Swapping residues on a minibinder against a bacterial sugar-phosphate isomerase, one mutant at a time

The target is an RpiB/LacA/LacB family sugar-phosphate isomerase from Bacteria, and the binder is a 90-residue minibinder.

Target sequence: MKKDISFSIGSDAVSASVIKAKEFLDKSNYKYISHGSISGGKSNWVEIAKNVAQDVQNGVSDYGIIFCATGTGVSIVANKFKGIRAALCNNKEIAIAARKWNDANILTMGMMSVKEEDVEEIILSWINTGVDTSELKNIQSIGEIES
Starting binder: DDLMDAATERYLKRLKDKGEEQGFTVEASALPVGDNIMRARVVFKKDGEPPQFLTANLLVQKKGDDKASLKIYRIAAFVSIEGIDDDDEN

Predicted complex (target, then binder):
């Protein structure tokens, strides 16, 4: 059984929020792969979201984290990939709900909306929240739309 | 818990065996994602073809002191593998 979770993380800009996310993953000893500006490259937000979604879809990473200005575009792109449930979460309460009720596997955040001091709490809440058993049928129904 | 792991491993082995019988290399894993819930992820690879994948939430149900069964909620099953229909578990 797999014990350690892994991440694919992407951003179209370097910001304090993105740095806080990487610092949290580093200090918590989570393995991760970086895409976009945080890997030193210049990539558009569509390509970044594609790469993160593919990492999660193909089992390279357990979860994804994507930043962009609003988070909305990367959410749209990631959700085009079968098996991906990307959720835009501006605070920990929404991050908890996205895991608990939606089994979201990609967390998206808008650098315009999320304060850098909240980033660790959002990610930690995401990681620590399990899926609610009562939602398993609804979550399965999402996948049925994609078939 | 040992019953949860054993039930999950039996499911993953069944998928792995079916894929290998049909010429695929199979990578299978499971991750705890909730109370008595495992997320299975299985990737089927064959040279010269795009990978195929299956993900499922497995609700582990205790059937007695020494037994567990799985209720299988397949979320994504983009595979051409035969014989892997959602036959729930024992």
């Amino acid at each position: 059984m797999k014990k350690d979770i892994s991440f694919s993380i992407g951003s179209d800009a370097v910001s304090a929020s993105v740095i806080k996310a990487k610092e949290f993953l580093d200090k918590s000893n989570y393995k991760y792969i970086s895409h976009g500006s945080i890997s030193g490259g210049k990539s558009n937000w569509v390509e970044i979201a594609k790469n993160v979604a593919q990492d999660v879809q193909n089992g390279v990473s357990d979860y994804g984290i994507i930043f962009c200005a609003t988070g909305t575009g990367v959410s749209i792109v990631a959700n085009k990939f079968k098996g991906i449930r990307a959720a835009l979460c501006n605070n920990k309460e929404i991050a908890i709900a996205a895991r608990k009720w939606n089994d979201a596997n990609i967390l998206t955040m808008g650098m315009m909306s999320v304060k850098e001091e909240d980033v660790e709490e959002i990610i930690l809440s995401w990681i620590n929240t399990g899926v609610d058993t009562s939602e398993l049928k609804n979550i399965q129904s999402i996948g049925e739309i994609e078939s | 818990d040992d019953l949860m792991d054993a039930a999950t491993e039996r499911y993953l082995k069944r998928l792995k065996d079916k894929g290998e019988e049909q010429g695929f290399t199979v990578e299978a894993s499971a991750l705890p994602v909730g109370d008595n819930i495992m997320r299975a992820r299985v990737v089927f690879k064959k040279d010269g073809e795009p990978p195929q994948f299956l993900t499922a939430n497995l609700l582990v149900q205790k059937k007695g002191d020494d037994k567990a069964s799985l209720k299988i909620y397949r979320i994504a099953a983009f595979v051409s593998i035969e014989g892997i229909d959602d036959d729930d578990e024992n």

Every structure here is a model, and every effect on binding is read from a computed score of the interface, not from an experiment.

1. The first mutant makes two swaps in the starting design, Phe53Asp and Phe78Lys. With both in place, predicted binding stays about level. Phe53, on the binder's third strand, packs against the target's Gln57, while Phe78, in a loop, rests on the target's Lys82 and Glu146. Asp53 only grazes Gln57, and Lys78 holds nothing steadily. The binder's Ile75 also loses the target's Arg85. In return, the binder's Arg41 packs on the target's Asn58 and hydrogen-bonds to its backbone, which may offset the losses. The starting design stays the parent.

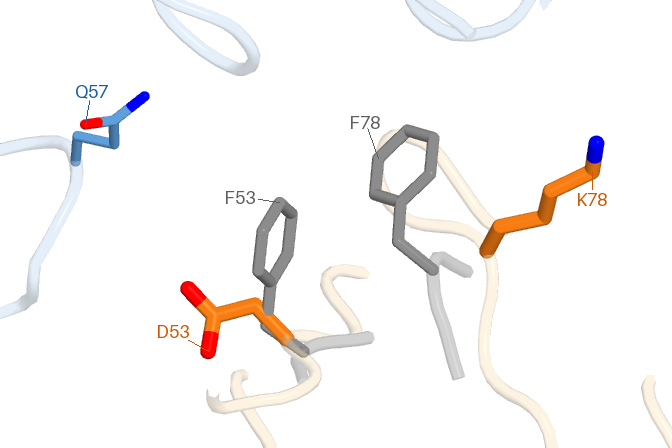
Close-up of the Phe53Asp and Phe78Lys swaps, the old binder laid onto the new pose, with the target's Gln57 drawn; old side chains are gray, new ones orange and target residues blue. Dashes in these pictures mark polar contacts in a single prediction; some don't hold up in repeat predictions, and the text doesn't count them.

2. Next come Ala30Met and Tyr73Arg. This mutant is modelled as associating with the target far less readily than the parent. Ala30, on the first strand, has no steady contact to lose. Tyr73, on the fourth, lies against the target's Leu136, Lys137 and Gln140. The model can't place the mutant reliably, so there are no new contacts to compare. One likely problem is that Arg73 brings a positive charge up to Lys137, though the two swaps aren't separated. Neither is kept.

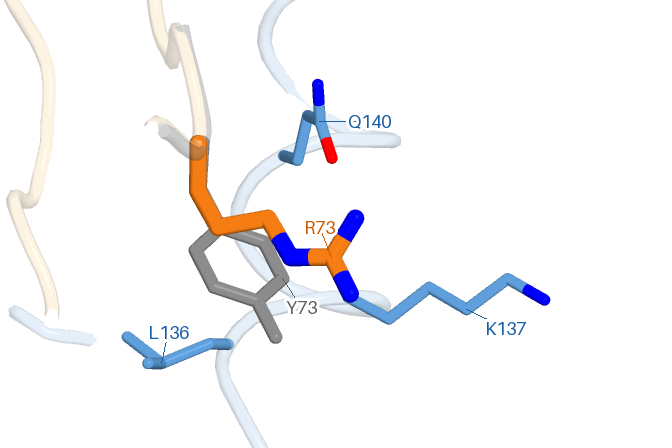
Close-up of the Tyr73Arg swap, with the target's Leu136, Lys137 and Gln140 drawn.

3. This mutant carries Arg41Gln and Asn57Leu. Against the parent, it is predicted to bind tighter. On strand two, Arg41 packs on the target's Gly59 and forms a salt bridge with its Asp62. Gln41 gives up the salt bridge, stays on Gly59 and hydrogen-bonds to the backbone of the target's Gln57. On strand three, Asn57 hydrogen-bonds to the target's Asp103 and touches Leu136; Leu57 packs on Asp103, Leu136 and Ile139. The binder's Met38 also reaches the target's Met1. Greasy leucine probably suits Leu136 and Ile139 better than polar asparagine does. Both swaps carry forward into the new parent.

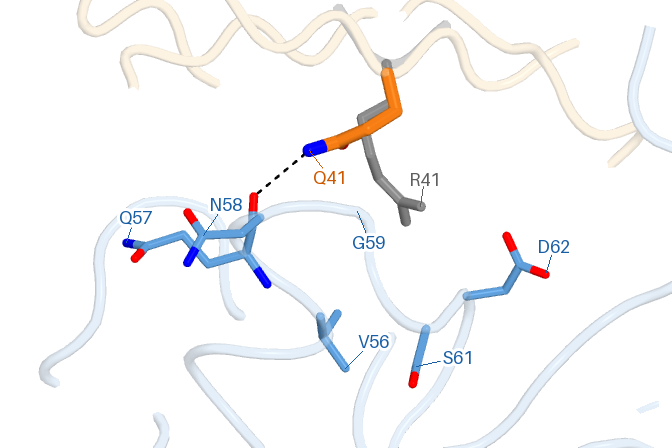
Close-up of the Arg41Gln swap, with the target's Val56, Gln57, Asn58, Gly59, Ser61 and Asp62 drawn.

4. Here the swaps are Leu31Ile and Phe78Lys. With them, the binder is expected to grip the target better. Ile31, on the first strand, packs on the same target residues as Leu31 did: Ile5, Asp62 and Tyr63. Lys78 trades the phenylalanine's packing on Lys82 and Glu146 for a glancing touch on Lys82. Elsewhere the binder loses Ala30's backbone pairing with the target's Lys2, and Met38's contact with Met1. Nothing in these contacts explains the gain. Both swaps are kept, making this the parent.

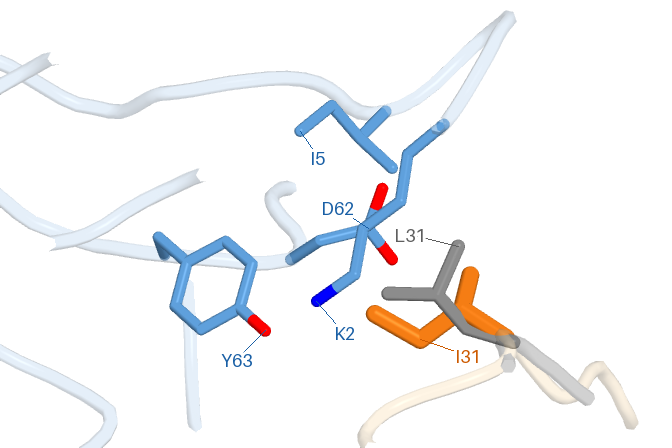
Close-up of the Leu31Ile swap, with the target's Lys2, Ile5, Asp62 and Tyr63 drawn.

5. Two strand-three swaps follow, Phe53Leu and Leu59His. For this mutant, predicted affinity falls relative to the parent. Phe53 now packs on both Gln57 and Asn58 of the target, and Leu53 keeps only Gln57. His59 still covers the target's Thr133 and Leu136, as Leu59 does. The binder's Val43 lets go of Asn58. Histidine is more polar than leucine, which may make it a poorer partner for Leu136, but Phe53Leu could equally be at fault. The parent is unchanged.

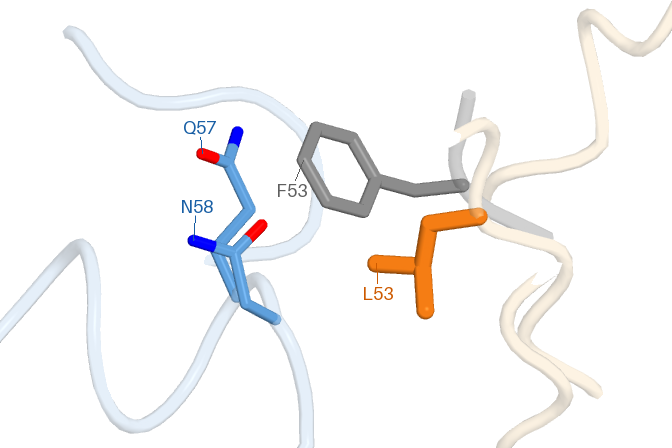
Close-up of the Phe53Leu swap, with the target's Gln57 and Asn58 drawn.

6. This mutant has four swaps: Ile31Leu, Gln41Arg, Leu57Asn and Leu59Glu. The first three restore starting residues. It shows far poorer predicted binding. Leu31 loses the target's Ile5, Arg41 keeps Gly59 but not the hydrogen bond to Gln57's backbone, and Asn57 regains its hydrogen bond to Asp103 while losing Ile139. Glu59 still packs on Thr133 and Leu136. The binder's Arg39 and Val43 drop the target's Tyr63 and Asn58, while Asn36 gains a hydrogen bond to Thr133 and Arg74's backbone gains one to Gln140. A negative charge against greasy Leu136 is a reasonable suspect, though four swaps came together. None carries forward.

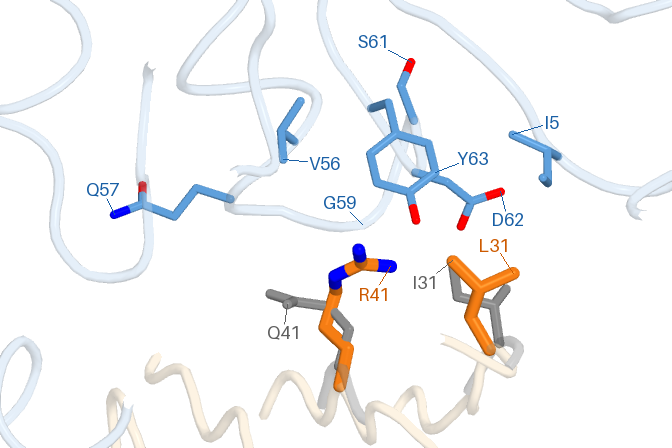
Close-up of the Gln41Arg and Ile31Leu swaps, with the target's Ile5, Val56, Gln57, Gly59, Ser61, Asp62 and Tyr63 drawn.

7. Now Val33Glu, Tyr73Phe, Ile75Phe and Lys78Leu go in together. With all four in place, modelled binding falls a long way. In the parent, strand-one Val33 pairs backbone to backbone with the target's Val131 and packs on it, and Tyr73 covers Leu136, Lys137 and Gln140. Loop residues Ile75 and Lys78 make only light contacts. The mutant gets no dependable placement, so its own contacts can't be read. A charged glutamate facing Val131 is a plausible cause, but not an isolated one. The parent stands.

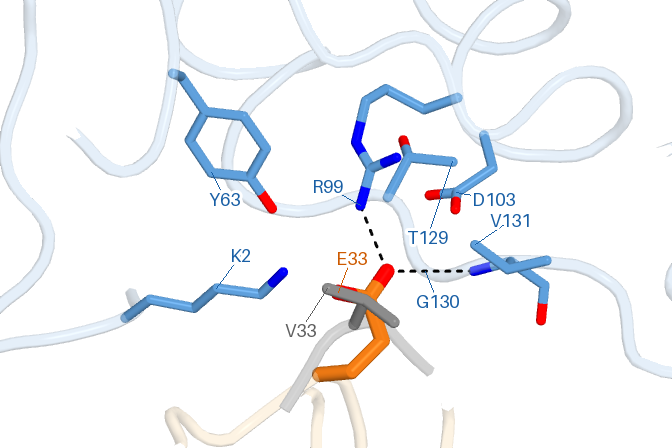
Close-up of the Val33Glu swap, with the target's Lys2, Tyr63, Arg99, Asp103, Thr129, Gly130 and Val131 drawn.

8. The next four are Ile31Gln, Ile37Val, Phe53Asp and Arg74Lys. This mutant is predicted to associate much less readily than the parent. Ile31 packs on the target's Ile5, Asp62 and Tyr63; Ile37, on strand two, on Val131, Thr133 and Leu136; Phe53 on Gln57 and Asn58. Arg74 just brushes Gln140. Again the model settles on no trustworthy pose. Polar glutamine may be a poor replacement beside Ile5, but the swaps can't be told apart. All four are dropped.

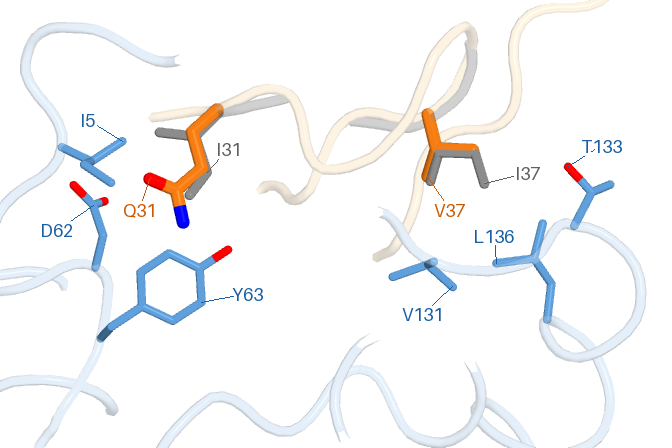
Close-up of the Ile37Val and Ile31Gln swaps, the mutant laid onto the earlier design's pose, with the target's Ile5, Asp62, Tyr63, Val131, Thr133 and Leu136 drawn.

9. Val33Ile and Ile72Met make up this mutant. Next to the parent, it is computed to bind weaker. Ile33 keeps both the backbone pairing and the packing on the target's Val131. Met72, on strand four, loses a light touch on Gln140. The larger changes are elsewhere: the binder's Arg39 gives up its salt bridge with the target's Asp103 for a hydrogen bond to Asp62's backbone, and Leu57 also leaves Asp103. Ile75 gains packing on Gln140. Losing the pairing of opposite charges at Asp103 may account for the drop. Neither swap is kept.

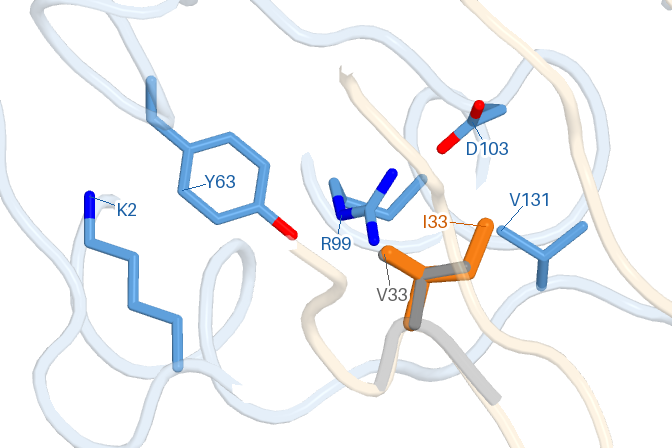
Close-up of the Val33Ile swap, with the target's Lys2, Tyr63, Arg99, Asp103 and Val131 drawn.

10. This one pairs Leu57Arg with Arg74Thr. With these swaps, the binder is predicted to grip the target far worse. Arg57 forms a salt bridge with the target's Asp103 and still packs on Leu136, but it loses Ile139 and sits near Arg85. Thr74 gains a backbone hydrogen bond to Gln140. The binder's Arg39 leaves Tyr63 and engages Asp62 through a salt bridge, packing and a hydrogen bond to its backbone. Repulsion between Arg57 and Arg85 may outweigh the new salt bridges. The parent remains.

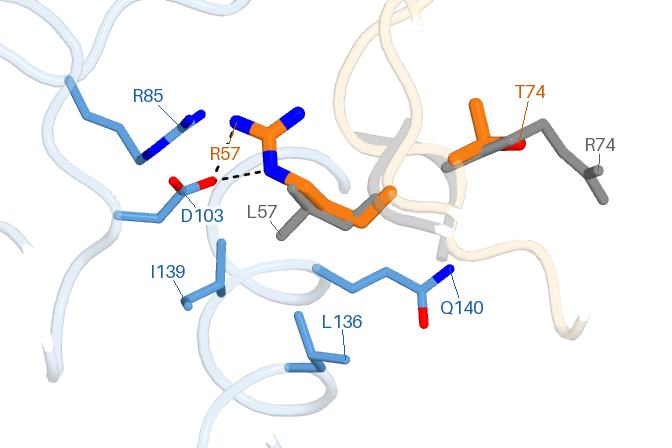
Close-up of the Leu57Arg and Arg74Thr swaps, with the target's Arg85, Asp103, Leu136, Ile139 and Gln140 drawn.

11. Four swaps again: Ile37Asp, Gln41Tyr, Leu59Tyr and Ile75Gln. Expected affinity falls far below the parent's. Ile37 and Leu59 both lie on the target's Thr133 and Leu136, with Ile37 also on Val131. Gln41 packs on Gly59 and hydrogen-bonds to Gln57's backbone. No convincing bound arrangement comes out of the model for the mutant. Asp37 puts a negative charge among greasy target residues, a likely contributor though not a proven one. Nothing carries forward.

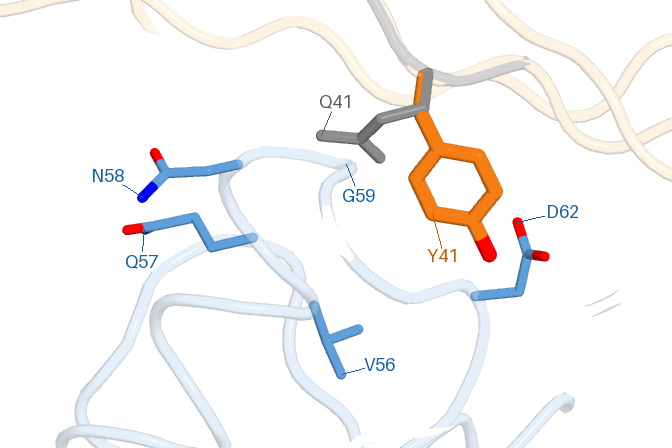
Close-up of the Gln41Tyr swap, the mutant laid onto the earlier design's pose, with the target's Val56, Gln57, Asn58, Gly59 and Asp62 drawn.

12. Leu59Tyr returns, this time with Tyr73Val. The mutant shows much poorer binding by prediction. Tyr59 keeps the same partners as Leu59, the target's Thr133 and Leu136. Val73 holds only Gln140, where Tyr73 also covers Leu136 and Lys137. The binder's Leu57 loses Ile139 too. Valine is much smaller than tyrosine, so it probably leaves part of this patch uncovered. Both swaps are discarded.

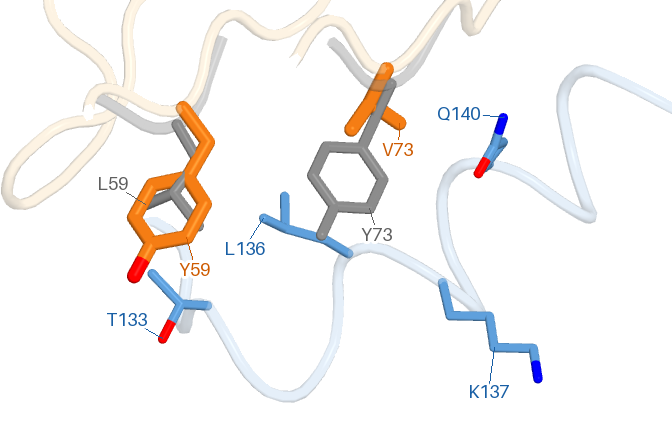
Close-up of the Tyr73Val and Leu59Tyr swaps, with the target's Thr133, Leu136, Lys137 and Gln140 drawn.

13. Ile37Lys, Arg39Met, Ala76Glu and Lys78Met come next. With them in place, predicted binding drops steeply. Ile37 packs on the target's Val131, Thr133 and Leu136. Its strand-two neighbor Arg39 packs on Tyr63 and forms a salt bridge with Asp103, despite lying near Arg85 and Arg99. Loop residues Ala76 and Lys78 only skim Gly83 and Lys82. The mutant's position can't be modelled with confidence. Uncharged Met39 can't make the salt bridge to Asp103, which may be part of the trouble. The parent holds.

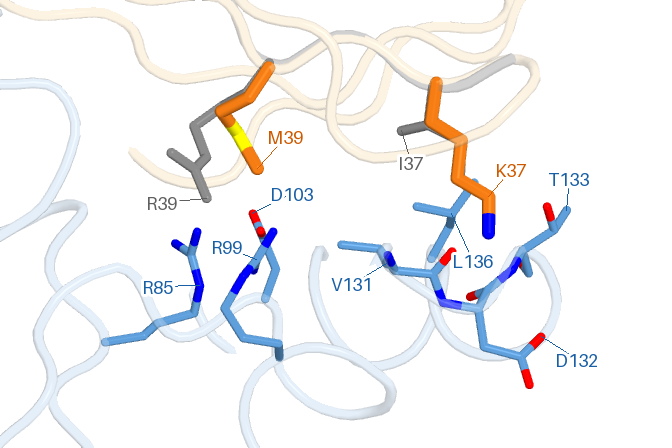
Close-up of the Arg39Met and Ile37Lys swaps, the mutant laid onto the earlier design's pose, with the target's Arg85, Arg99, Asp103, Val131, Asp132, Thr133 and Leu136 drawn.

14. Arg39Lys is combined with Asn90Ser. In the model, this mutant associates far less readily than the parent. Residue 90, in a loop, has no steady target contact before or after, so Arg39Lys is the likelier cause. Lys39 keeps the salt bridge with the target's Asp103 and stays near Arg85, but no longer packs on Tyr63. The binder's Val43 loses Asn58, while Arg74's backbone gains a hydrogen bond to Gln140. It seems positive charge alone doesn't replace arginine here. Neither swap is kept.

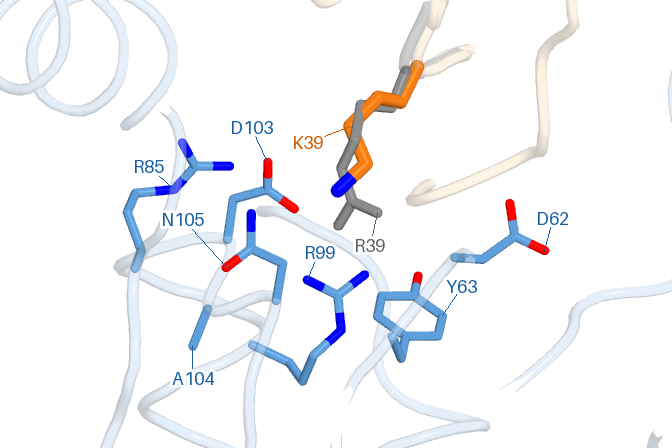
Close-up of the Arg39Lys swap, with the target's Asp62, Tyr63, Arg85, Arg99, Asp103, Ala104 and Asn105 drawn.

15. This mutant takes Arg39Gln, Val43Ala, Phe53Tyr and Arg74Ile. Compared with the parent, it is predicted to bind far weaker. Gln39 hydrogen-bonds to the target's Arg85 but loses Asp103 and Tyr63. Ala43 loses Asn58. Tyr53 packs on and hydrogen-bonds to Asn58 but gives up Gln57, and Ile74 grazes Gln140 just as Arg74 does. Val33's backbone gains a hydrogen bond to Arg99, and Ile75 packs on Gln140. Neutral glutamine can't replace arginine's salt bridge, a probable part of the loss. The parent is unchanged.

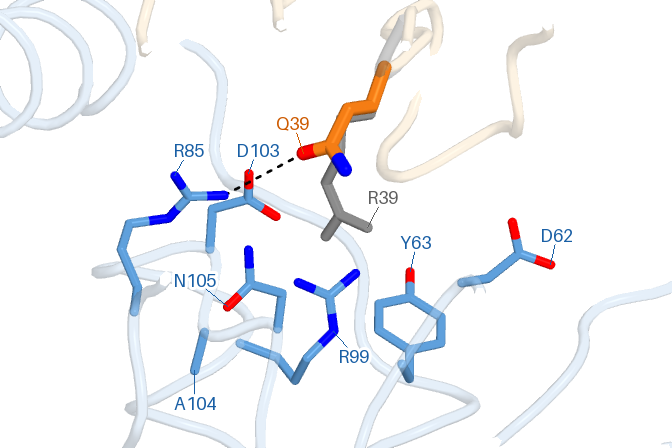
Close-up of the Arg39Gln swap, with the target's Asp62, Tyr63, Arg85, Arg99, Asp103, Ala104 and Asn105 drawn.

16. The swaps here are Pro32Gln, Gln41Arg, Arg74Ser and Ile75Asn. With these, the binder is modelled as gripping the target better. Arg41 forms a salt bridge with the target's Asp62 and hydrogen-bonds to the backbone of Val56 and Ser61. Ser74's backbone hydrogen-bonds to Gln140, and Asn75 packs on Gly143. Gln32 loses a faint touch on Lys2. Nearby, Lys78 now packs on Glu144 and hydrogen-bonds to Glu146's backbone, while Asp86 hydrogen-bonds to Gln140. Arginine's positive charge suits Asp62, which may help, but the four swaps share the credit. All four carry forward into the new parent.

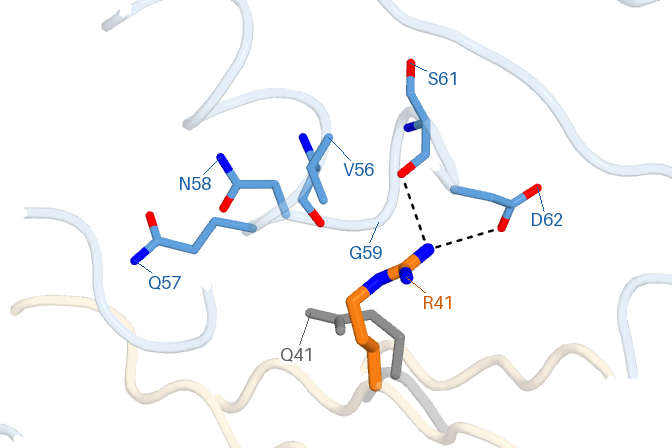
Close-up of the Gln41Arg swap, with the target's Val56, Gln57, Asn58, Gly59, Ser61 and Asp62 drawn.

17. Asp5Asn, Glu27Lys, Arg41Asp and Phe53Tyr are tried together. Predicted affinity for the target falls relative to the parent. Asn5, on the first helix, loses the target's Met1, and Lys27 loses a light touch on Asn58. Asp41 holds nothing, so the salt bridge to Asp62 and the hydrogen bonds beside it are gone. Tyr53 packs on Gln57 and Lys82 and hydrogen-bonds to Gln57, but leaves Asn58. Arg39 swaps Tyr63 for a hydrogen bond to Asp62's backbone, and Thr55 gains Gly83. Asp41 probably repels Asp62, as both are negative. None of the four is kept.

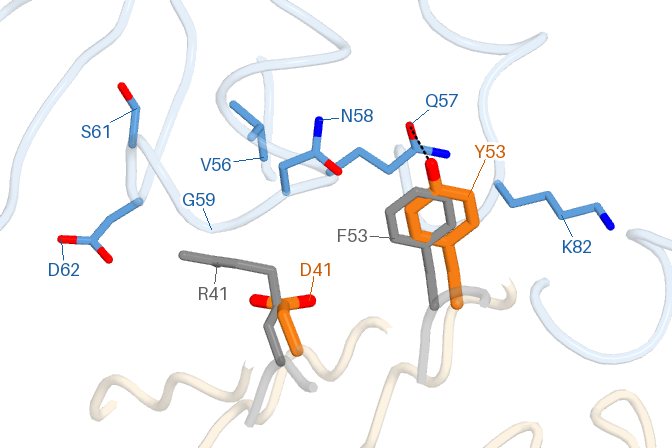
Close-up of the Phe53Tyr and Arg41Asp swaps, with the target's Val56, Gln57, Asn58, Gly59, Ser61, Asp62 and Lys82 drawn.

18. Next are Ala30Val, Arg39Tyr, Tyr73Asn and Lys78Leu. The mutant shows far poorer computed binding. In the parent, Ala30 pairs through its backbone with the target's Lys2, Arg39 holds Asp103 and Tyr63, and Tyr73 covers Leu136, Lys137 and Gln140. Lys78 packs on Glu144 and hydrogen-bonds to the backbone of Glu144 and Glu146. The mutant yields no reliable pose to set against this. Tyr39 has no charge to offer Asp103, one likely weakness among several. The parent stays.

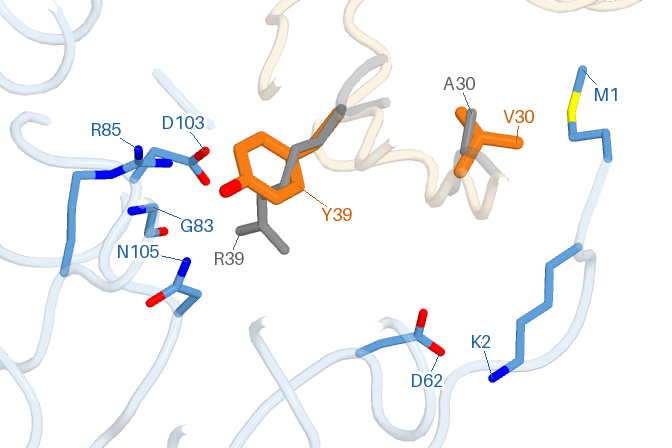
Close-up of the Arg39Tyr and Ala30Val swaps, the mutant laid onto the earlier design's pose, with the target's Met1, Lys2, Asp62, Gly83, Arg85, Asp103 and Asn105 drawn.

19. Arg39Lys appears again, now with Leu59Arg. With both in place, binding is predicted to fall sharply. Lys39 stays near the target's Arg85 but loses both the salt bridge with Asp103 and the packing on Tyr63. Arg59 still packs on Thr133 and Leu136. The binder's Arg41 drops its hydrogen bond to Val56's backbone. Lys39 is left beside a like charge without its opposite partner, which may explain part of the fall. Neither swap is kept.

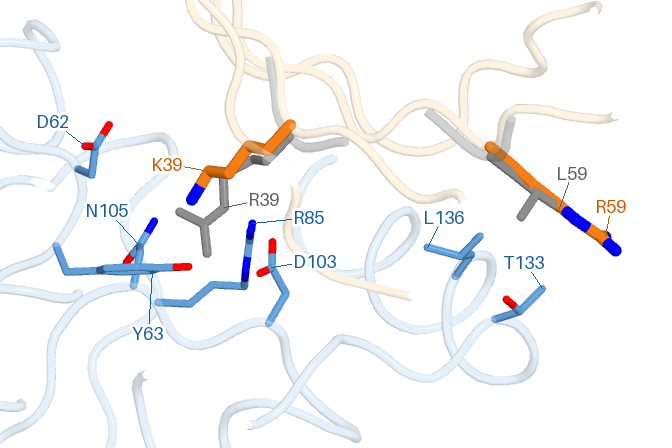
Close-up of the Arg39Lys and Leu59Arg swaps, with the target's Asp62, Tyr63, Arg85, Asp103, Asn105, Thr133 and Leu136 drawn.

The best design overall is therefore the parent set by mutant 16. It differs from the start by Leu31Ile, Pro32Gln, Asn57Leu, Arg74Ser, Ile75Asn and Phe78Lys, with position 41 back to its original arginine, and it is predicted to bind far better than the start.

Final binder: DDLMDAATERYLKRLKDKGEEQGFTVEASAIQVGDNIMRARVVFKKDGEPPQFLTALLLVQKKGDDKASLKIYSNAAKVSIEGIDDDDEN

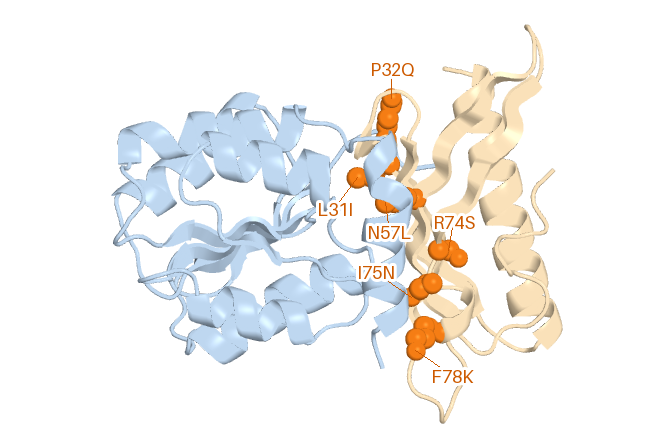
The whole final complex, target in pale blue and binder in pale orange, with the side chains that differ from the start shown as orange spheres.

So what does this target want from a binder? The predictions favor a greasy center. Ile37, Leu57 and Leu59 lie over the target's Val131, Thr133, Leu136 and Ile139, and every mutant that replaces one of them is predicted to bind worse, usually far worse. Keep charged and polar side chains out of this patch, even when the contacts look preserved. Tyr73 belongs beside it: arginine, phenylalanine, valine and asparagine all appear there only in much weaker mutants, though always with other swaps. Val33 supports the edge against Val131, and isoleucine there comes with a smaller loss than glutamate.

Position 39 wants arginine, which reaches both Asp103 and Tyr63. Lysine, glutamine, methionine and tyrosine all come with large predicted losses, and the lysine mutant paired with the contact-free Asn90Ser is the clearest evidence.

Position 41 is more forgiving. Arginine and glutamine each arrive in an improved mutant, but aspartate, facing Asp62, is best avoided. Position 31 favors a greasy residue such as isoleucine. Phe53 is a sensible default, with weaker evidence, since aspartate there was once about neutral. Around the target's Gln140 to Glu146, the best design uses Ser74, Asn75 and Lys78, but their separate contributions remain unknown.